Interviewer: One threonine, at the end of a target helix, meets all three binding loops of the starting nanobody. It belongs to a ParE-like toxin domain protein from a type II toxin-antitoxin system of the Patescibacteria group.

The target sequence is MSEPENASYQIVTIPVSRQALKKLPLRIRKHLISAMEILKTDPYQTEELQPPWSGFRSLHSKYQNTQYRIVYEVDKTNSRVIIRYAATRENFYRDLRHLHLKPLVKNETSG

The starting nanobody is DVQLVESGGGLVQPGGSLRLSCAASESFIRINPMAWYRQGPGEQRELVAVISTKGVTLYADSVKGRFTISRDNAKNMVYLLMSNLRPEDTAVYYCNRSRNGPWGQGTQVTVSS

Predicted starting complex, target first:
């Protein structure tokens, strides 16, 4: 049985998340970009964030003893994963509070 | 269209080990993140492990510490090394780049005393 070529999710960034990634050292940025590929296979495997960030999920990734978090939304209708931010574990929630994140994706139609 | 072939399953006693292999036509595995999924009797298919094209991994909590996903991009292969197998690991195992299919035939792993 053959697979359709377009079965996986597309990973997209927005200006805020692109800037956050650019501020990281190159080796860390490359690692996190590679880690984001994991979300193409199943973006729902990760944990959903607690209020006030309901509707957002985080991917946890470790590089050389430092833990990083990537916050994203799943746009199921358009098969997209929207990367909203990335930071070290220690800075992650402080930075999220300052960003005042609002969902870009409306609730799923089957939801 | 791409063909996915899983192999390496079998009957094994609890505590045993198996290595599953995933082969694909063309360069499918080499250019995609790949995952192993499994489906037990009467159960929904669940994610077991994922590996990015550069080797970043993620595991389901139920298999963390016991299973190791790896890839050989030159050979267009993905592997799942399963150690310390338990009866609840009994399932048909599938590899794919996406949960949405389509799926290969899978390979049966049976762990029984």
């Amino acid at each position: 049985m053959s697979e359709p070529e377009n079965a996986s999710y597309q990973i997209v960034t927005i200006p805020v998340s692109r800037q956050a990634l650019k501020k990281l050292p190159l080796r860390i940025r490359k690692h996190l970009i590679s880690a984001m590929e994991i979300l193409k296979t199943d973006p729902y495997q990760t944990e959903e964030l607690q209020p006030p960030w309901s509707g957002f999920r985080s991917l946890h990734s470790k590089y050389q003893n430092t833990q990083y978090r990537i916050v994203y939304e799943v746009d199921k209708t358009n098969s997209r994963v929207i990367i909203r931010y990335a930071a070290t574990r220690e800075n992650f929630y402080r930075d999220l509070r300052h960003l005042h994140l609002k969902p870009l994706v409306k609730n799923e139609t089957s939801g | 269209d791409v063909q996915l072939v899983e192999s390496g399953g079998g009957l094994v006693q609890p505590g045993g080990s198996l290595r599953l292999s995933c082969a694909a036509s063309e360069s499918f595995i080499r250019i995609n993140p790949m995952a192993w999924y499994r489906q037990g009797p009467g159960e929904q298919r669940e994610l077991v492990a994922v590996i990015s094209t550069k080797g970043v991994t993620l595991y389901a909590d139920s298999v963390k510490g016991r299973f190791t996903i790896s890839r050989d991009n030159a050979k267009n292969m993905v592997y799942l090394l399963m150690s310390n197998l338990r009866p609840e690991d009994t399932a048909v195992y599938y590899c794919n780049r996406s949960r949405n299919g389509p799926w290969g035939q899978g390979t049966q792993v049976t762990v029984s005393s």

How do they fit together?

Designer: That threonine is Thr41. The binder's CDR2 loop lies along the helix, while CDR3 reaches the target's N-terminal loop and Asp42. Numbering is sequential along each chain, not by an antibody scheme. All structures and binding effects here are computed estimates that only experiments could confirm.

Interviewer: Each round replaces binder residues in the best design so far, the reference. Would taking threonine 57 to valine improve on it?

Designer: No, it's predicted to be a lateral change. Either side chain only grazes the target's Ile38, so the hydroxyl seems dispensable.

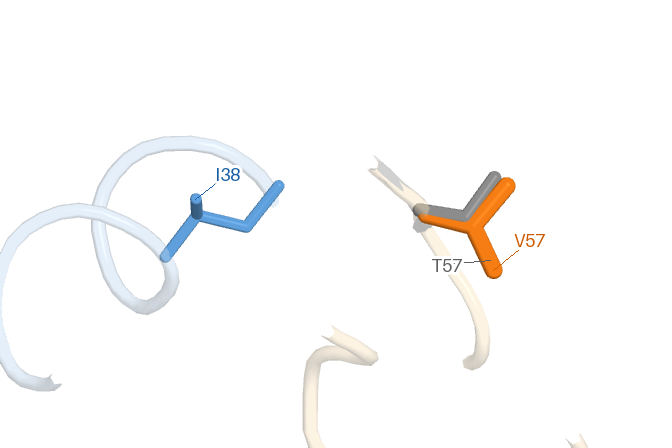
Threonine 57 to valine near target Ile38, with the old side chain gray, the new one orange and target residues blue. Throughout, dashed lines are the polar contacts of just the one model drawn; the text follows the consensus of the predictions, so the two can differ.

Interviewer: Does binding survive proline 102 to arginine intact?

Designer: Yes, intact in the prediction. Neither residue holds a steady target contact. The binder's Arg97 gains a hydrogen bond to the backbone of target Thr41, while binder Pro33 and Ala35 lose packing there.

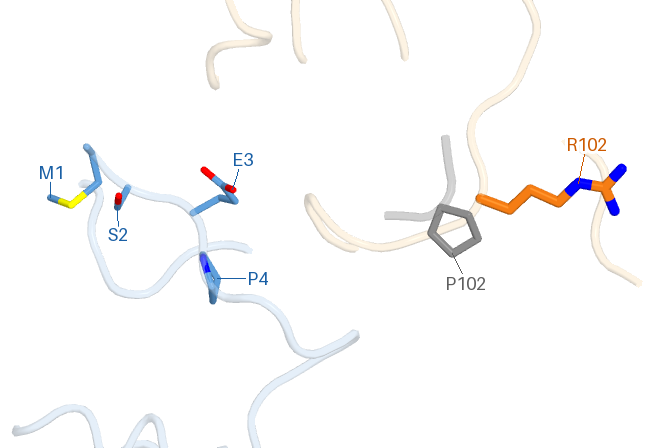
Proline 102 to arginine, with target Met1, Ser2, Glu3 and Pro4.

Interviewer: Would asparagine 100 to serine help or hurt?

Designer: Hurt, by the prediction. Asparagine hydrogen-bonds to the backbone of target Ala7, whereas serine makes no lasting contact and may be too short. The binder's Pro33 and Ala35 also lose packing.

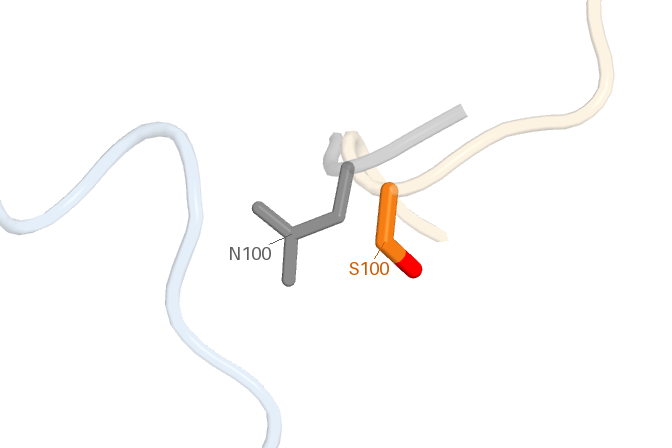
Asparagine 100 to serine, with the old binder overlaid on the new pose and no target residue near enough to draw.

Interviewer: Would glycine 101 to glutamate improve the reference?

Designer: No, the computed result is about level. Glycine brushes target Ala7, and glutamate merely skims Glu5, Ala7 and Ser8. The binder's Asn100 loses its hydrogen bond here too, so that bond alone probably doesn't explain the serine result.

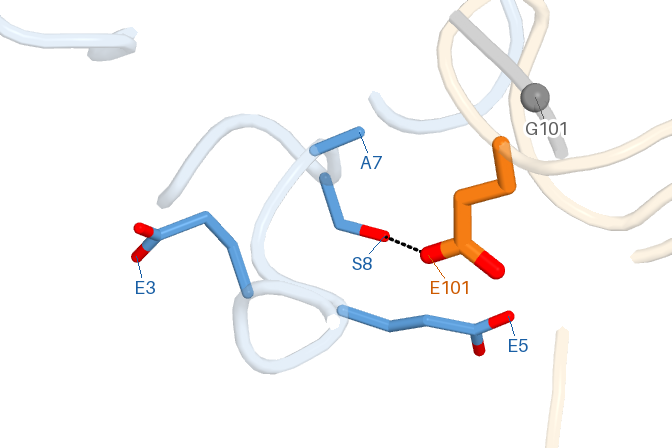
Glycine 101 to glutamate, with target Glu3, Glu5, Ala7 and Ser8.

Interviewer: Does binding hold up under asparagine 100 to tryptophan?

Designer: Yes, and it's predicted to improve, making this the new reference. The bond to target Ala7 gives way to packing against Tyr9 and Pro43. Those rings suit a broad aromatic side chain, which probably covers surface that asparagine and serine cannot reach.

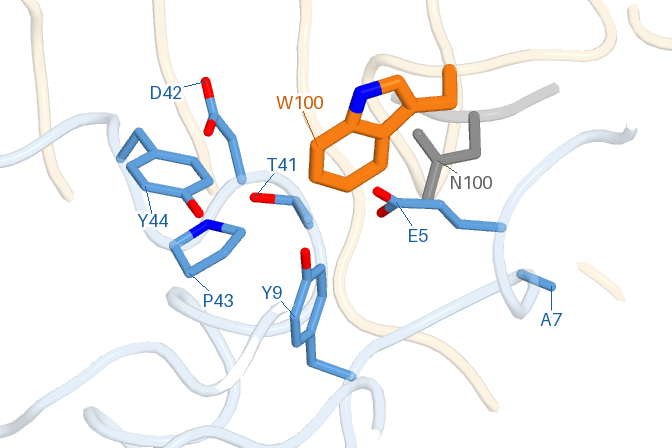
Asparagine 100 to tryptophan, with target residues including Ala7, Tyr9 and Pro43.

Interviewer: Do serine 98 to asparagine and tryptophan 100 to asparagine together help or hurt?

Designer: They're expected to hurt. Serine hardly touches target Thr41, while Asn98 hydrogen-bonds to Ser8 and the Asn6 backbone, and Asn100 regains Ala7. But the ring packing goes, as does binder Tyr37's bond to the Thr41 backbone. The new polar contacts apparently don't compensate.

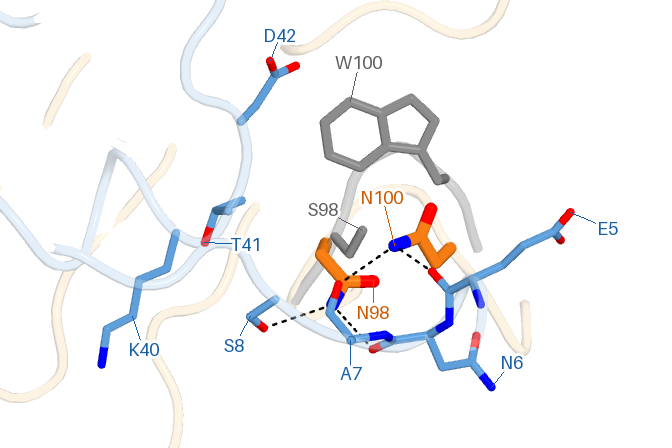
Serine 98 to asparagine and tryptophan 100 to asparagine, with target residues including Asn6, Ala7 and Ser8.

Interviewer: Would lysine 54 to serine with threonine 57 to isoleucine be an upgrade?

Designer: No, a predicted setback. Position 54 trades packing on target Ser34 for a hydrogen bond to it, and position 57 still only grazes Ile38. The lost packing may matter, but the replacements can't be separated.

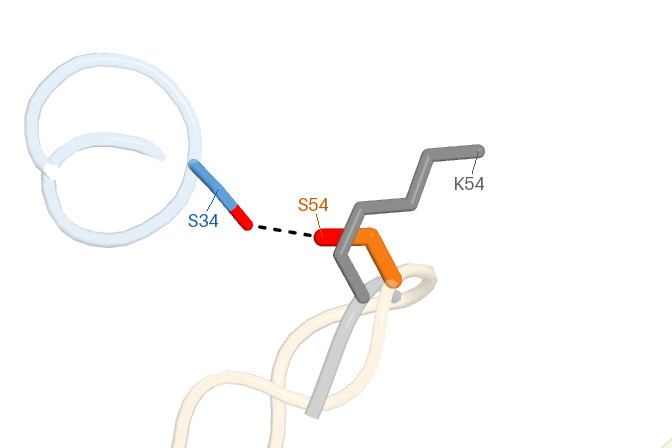
Lysine 54 to serine beside target Ser34.

Interviewer: Does binding come through leucine 58 to tryptophan intact?

Designer: Yes, and the modelled binding improves, so this becomes the reference. Both residues rest on the target's Ile38 and Gln45. The larger ring plausibly covers that patch more fully, although binder Val56 loses contact with target Ser34.

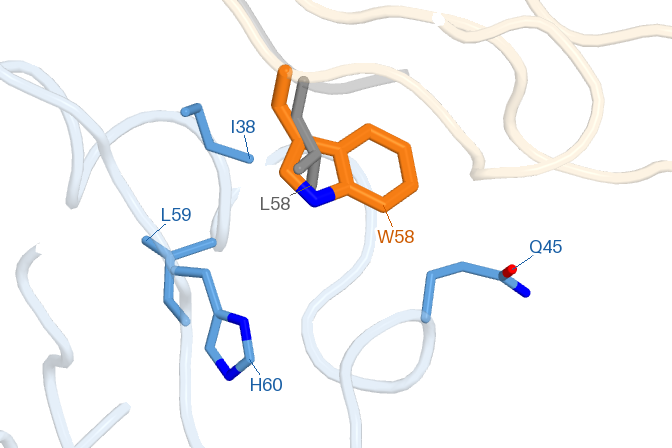
Leucine 58 to tryptophan, with target Ile38, Gln45, Leu59 and His60.

Interviewer: Would arginine 99 to histidine help or hurt?

Designer: Hurt badly, the prediction says. Arginine forms a salt bridge with target Asp42 and a backbone-to-backbone hydrogen bond with Thr41. The variant can't be placed reliably on the target. Histidine is shorter and mostly uncharged, so it probably cannot sustain that bridge.

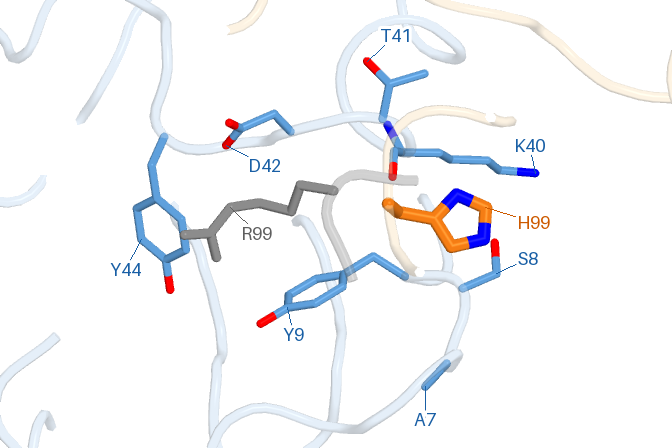
Arginine 99 to histidine, overlaid on the reference pose, with target residues including Thr41 and Asp42.

Interviewer: Would switching serine 98 to aspartate give a better binder?

Designer: No, a large computed setback. Serine sits lightly by the target's Ala7, Lys40 and Thr41. Aspartate presses on Thr41, and binder Trp100 shifts from target Pro43 toward Ser8. Extra bulk may unsettle the loop, and the charge may suit this acidic neighborhood poorly.

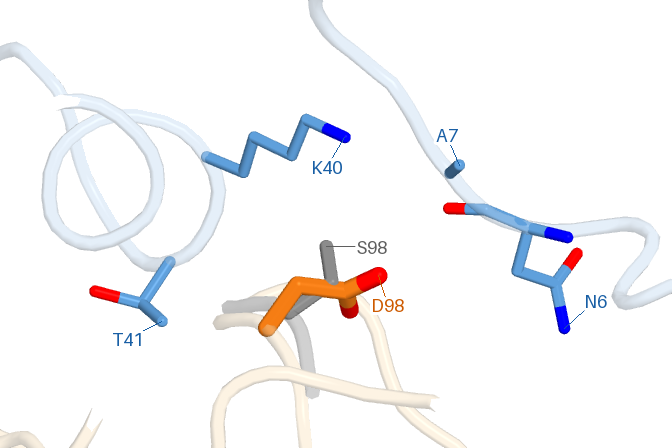
Serine 98 to aspartate, with target Asn6, Ala7, Lys40 and Thr41.

Interviewer: Does binding withstand arginine 97 to tyrosine?

Designer: No, it's predicted to weaken sharply. Both residues have only glancing contact around target Lys40 and Thr41, which doesn't explain the drop. The effect may be indirect, since binder Val50 loses target Thr41 and binder Trp100 loses Pro43.

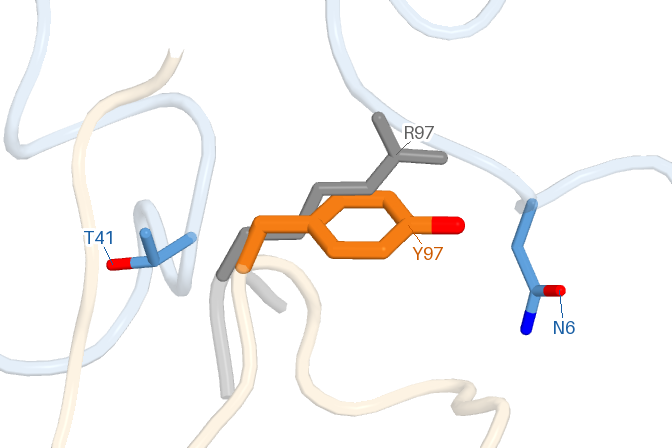
Arginine 97 to tyrosine, with target Asn6 and Thr41.

Interviewer: Would valine 50 to leucine plus serine 52 to asparagine help or hurt?

Designer: Hurt greatly, as modelled. Valine packs on target Ile38 and Thr41, while serine hydrogen-bonds to Ser34 and lies against Glu37. No trustworthy pose emerges for the variant. Either larger side chain could crowd the helix.

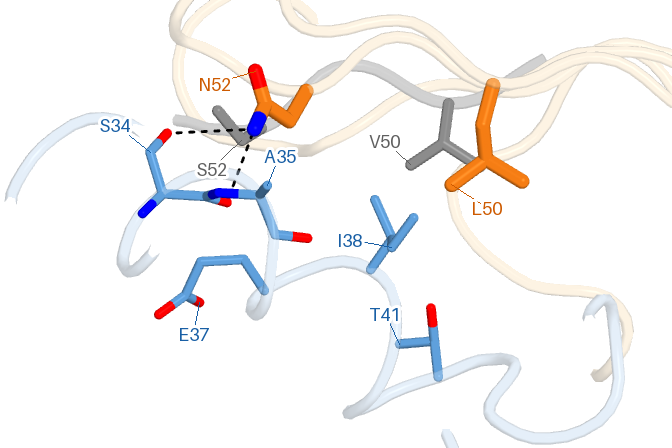
Valine 50 to leucine and serine 52 to asparagine, with target residues including Ser34, Glu37, Ile38 and Thr41.

Interviewer: Would threonine 53 to isoleucine beat the reference?

Designer: No, it's predicted to fall far behind. Threonine hydrogen-bonds to target Glu37 through both backbone and side chain. Isoleucine offers that carboxylate no hydroxyl, a likely reason the variant finds no convincing position.

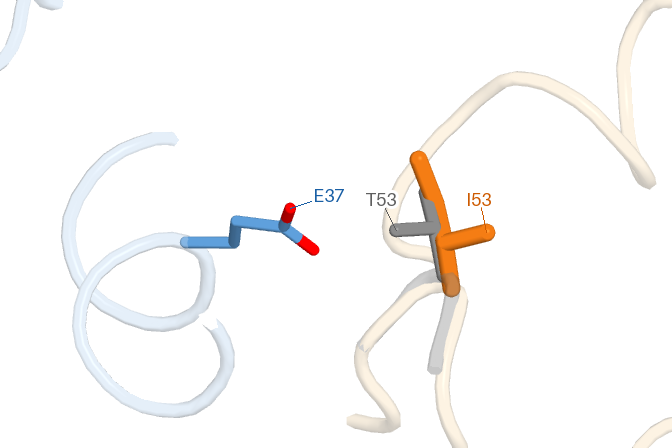
Threonine 53 to isoleucine beside target Glu37.

Interviewer: Does binding survive lysine 54 to leucine with glycine 101 to leucine?

Designer: Yes, and it's expected to improve, so both enter the reference. Leu54 keeps the packing on target Ser34. Leu101 settles on Ala7, where glycine had no steady contact, and binder Trp100 adds target Pro4 and Asp42. Broader nonpolar coverage could explain it, but neither replacement can be credited alone.

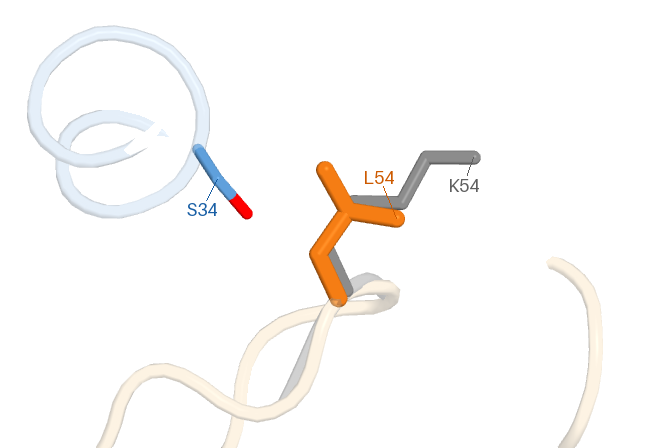
Lysine 54 to leucine beside target Ser34.

Interviewer: Do serine 52 to glutamine and threonine 53 to glutamine help or hurt?

Designer: They hurt severely in the prediction. The original hydroxyls bond to target Ser34 and Glu37, whereas the variant has no dependable pose. Glutamine can also hydrogen-bond, but may be too long this close to the helix.

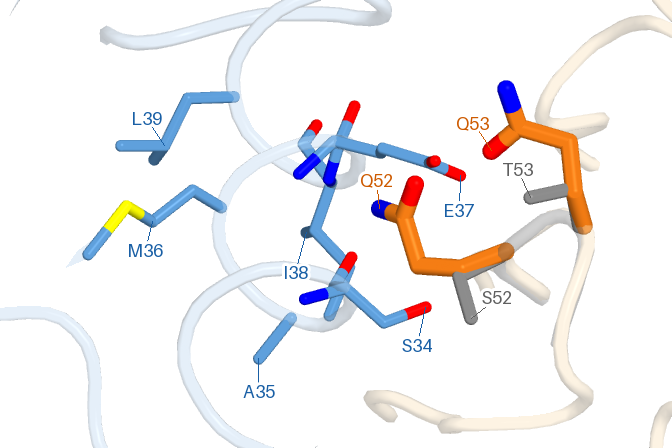
Serine 52 to glutamine and threonine 53 to glutamine, overlaid on the reference pose, with target residues including Ser34 and Glu37.

Interviewer: Would threonine 53 to arginine with tryptophan 58 to threonine be a step forward?

Designer: No, a major predicted setback. Arg53 keeps the backbone bond to target Glu37 and exchanges the hydroxyl's bond for a salt bridge. Thr58 still touches Ile38 and hydrogen-bonds to Gln45. These pairings look reasonable, but losing the broad ring, the compact hydroxyl or both may cost more.

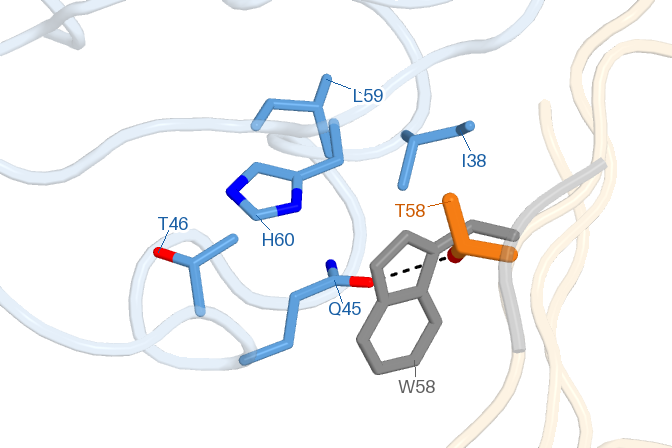
Tryptophan 58 to threonine, with target residues including Ile38 and Gln45.

Interviewer: Does binding stay intact with serine 98 to asparagine by itself?

Designer: No, the computed binding weakens. In this reference, serine bonds to the backbone of target Ala7, while asparagine leans on Thr41 instead. Binder Trp100 loses target Asp42, and binder Leu101 loses Ala7. As with aspartate, a larger residue seems to disturb its neighbors.

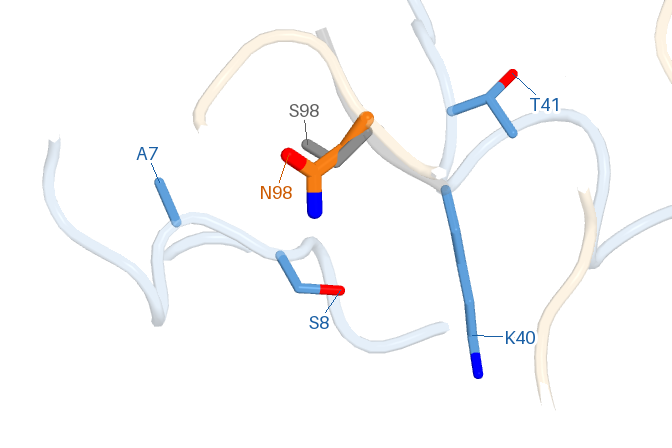
Serine 98 to asparagine, with target Ala7, Ser8, Lys40 and Thr41.

Interviewer: Would valine 50 to lysine with serine 98 to isoleucine help or hurt?

Designer: Hurt heavily, by the prediction, leaving no reliable pose. Lysine would put a charge where valine meets target Ile38 and Thr41, and isoleucine lacks the hydroxyl that bonds to Ala7. Either could be responsible.

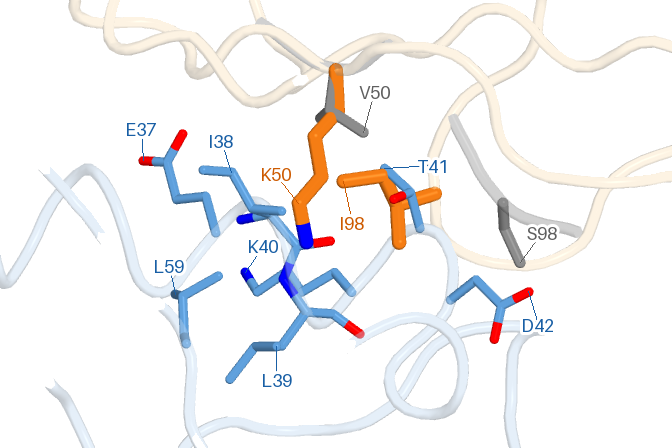
Valine 50 to lysine and serine 98 to isoleucine, overlaid on the reference pose, with target residues including Ile38 and Thr41.

Interviewer: Would valine 50 to isoleucine improve the reference?

Designer: No, it's a modelled setback. Isoleucine still packs on target Ile38 and Thr41, but binder Pro33, Ala35 and Tyr37 all lose Thr41. Despite gains elsewhere, the extra carbon appears to shift a close fit.

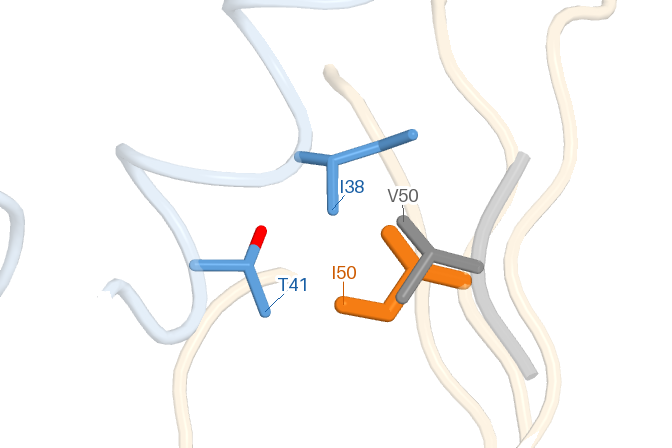
Valine 50 to isoleucine, with target Ile38 and Thr41.

Interviewer: Which design comes out best overall?

Designer: The one carrying lysine 54 to leucine, leucine 58 to tryptophan, asparagine 100 to tryptophan and glycine 101 to leucine. It's predicted to bind far better than the start, with a confidently modelled interface.

Its sequence is DVQLVESGGGLVQPGGSLRLSCAASESFIRINPMAWYRQGPGEQRELVAVISTLGVTWYADSVKGRFTISRDNAKNMVYLLMSNLRPEDTAVYYCNRSRWLPWGQGTQVTVSS

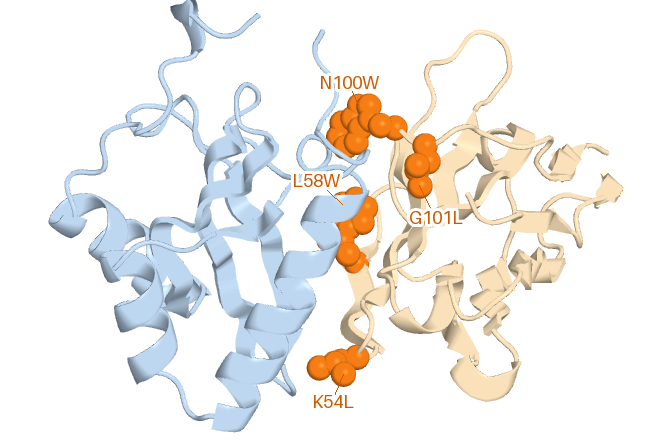
The whole final complex, with the target pale blue, the binder pale orange and the changed side chains as orange spheres.

Interviewer: What does this target want from a binder?

Designer: The predictions favor a close-fitting core with larger hydrophobic residues around it. Along the helix, that means binder Val50 against target Ile38 and Thr41, and small hydroxyl residues at binder 52 and 53 for Ser34 and Glu37. Binder Pro33, Ala35 and Tyr37 also hold Thr41. In CDR3, they favor keeping Arg97, a small serine at 98, and Arg99 paired with target Asp42.

Around that core, they favor tryptophan at binder 58 over target Ile38 and Gln45, tryptophan at 100 against target Tyr9 and Pro43, and the leucines at 54 and 101 as a pair. They disfavor enlarging binder positions 50, 52, 53 or 98, or giving up aromatic packing for extra hydrogen bonds.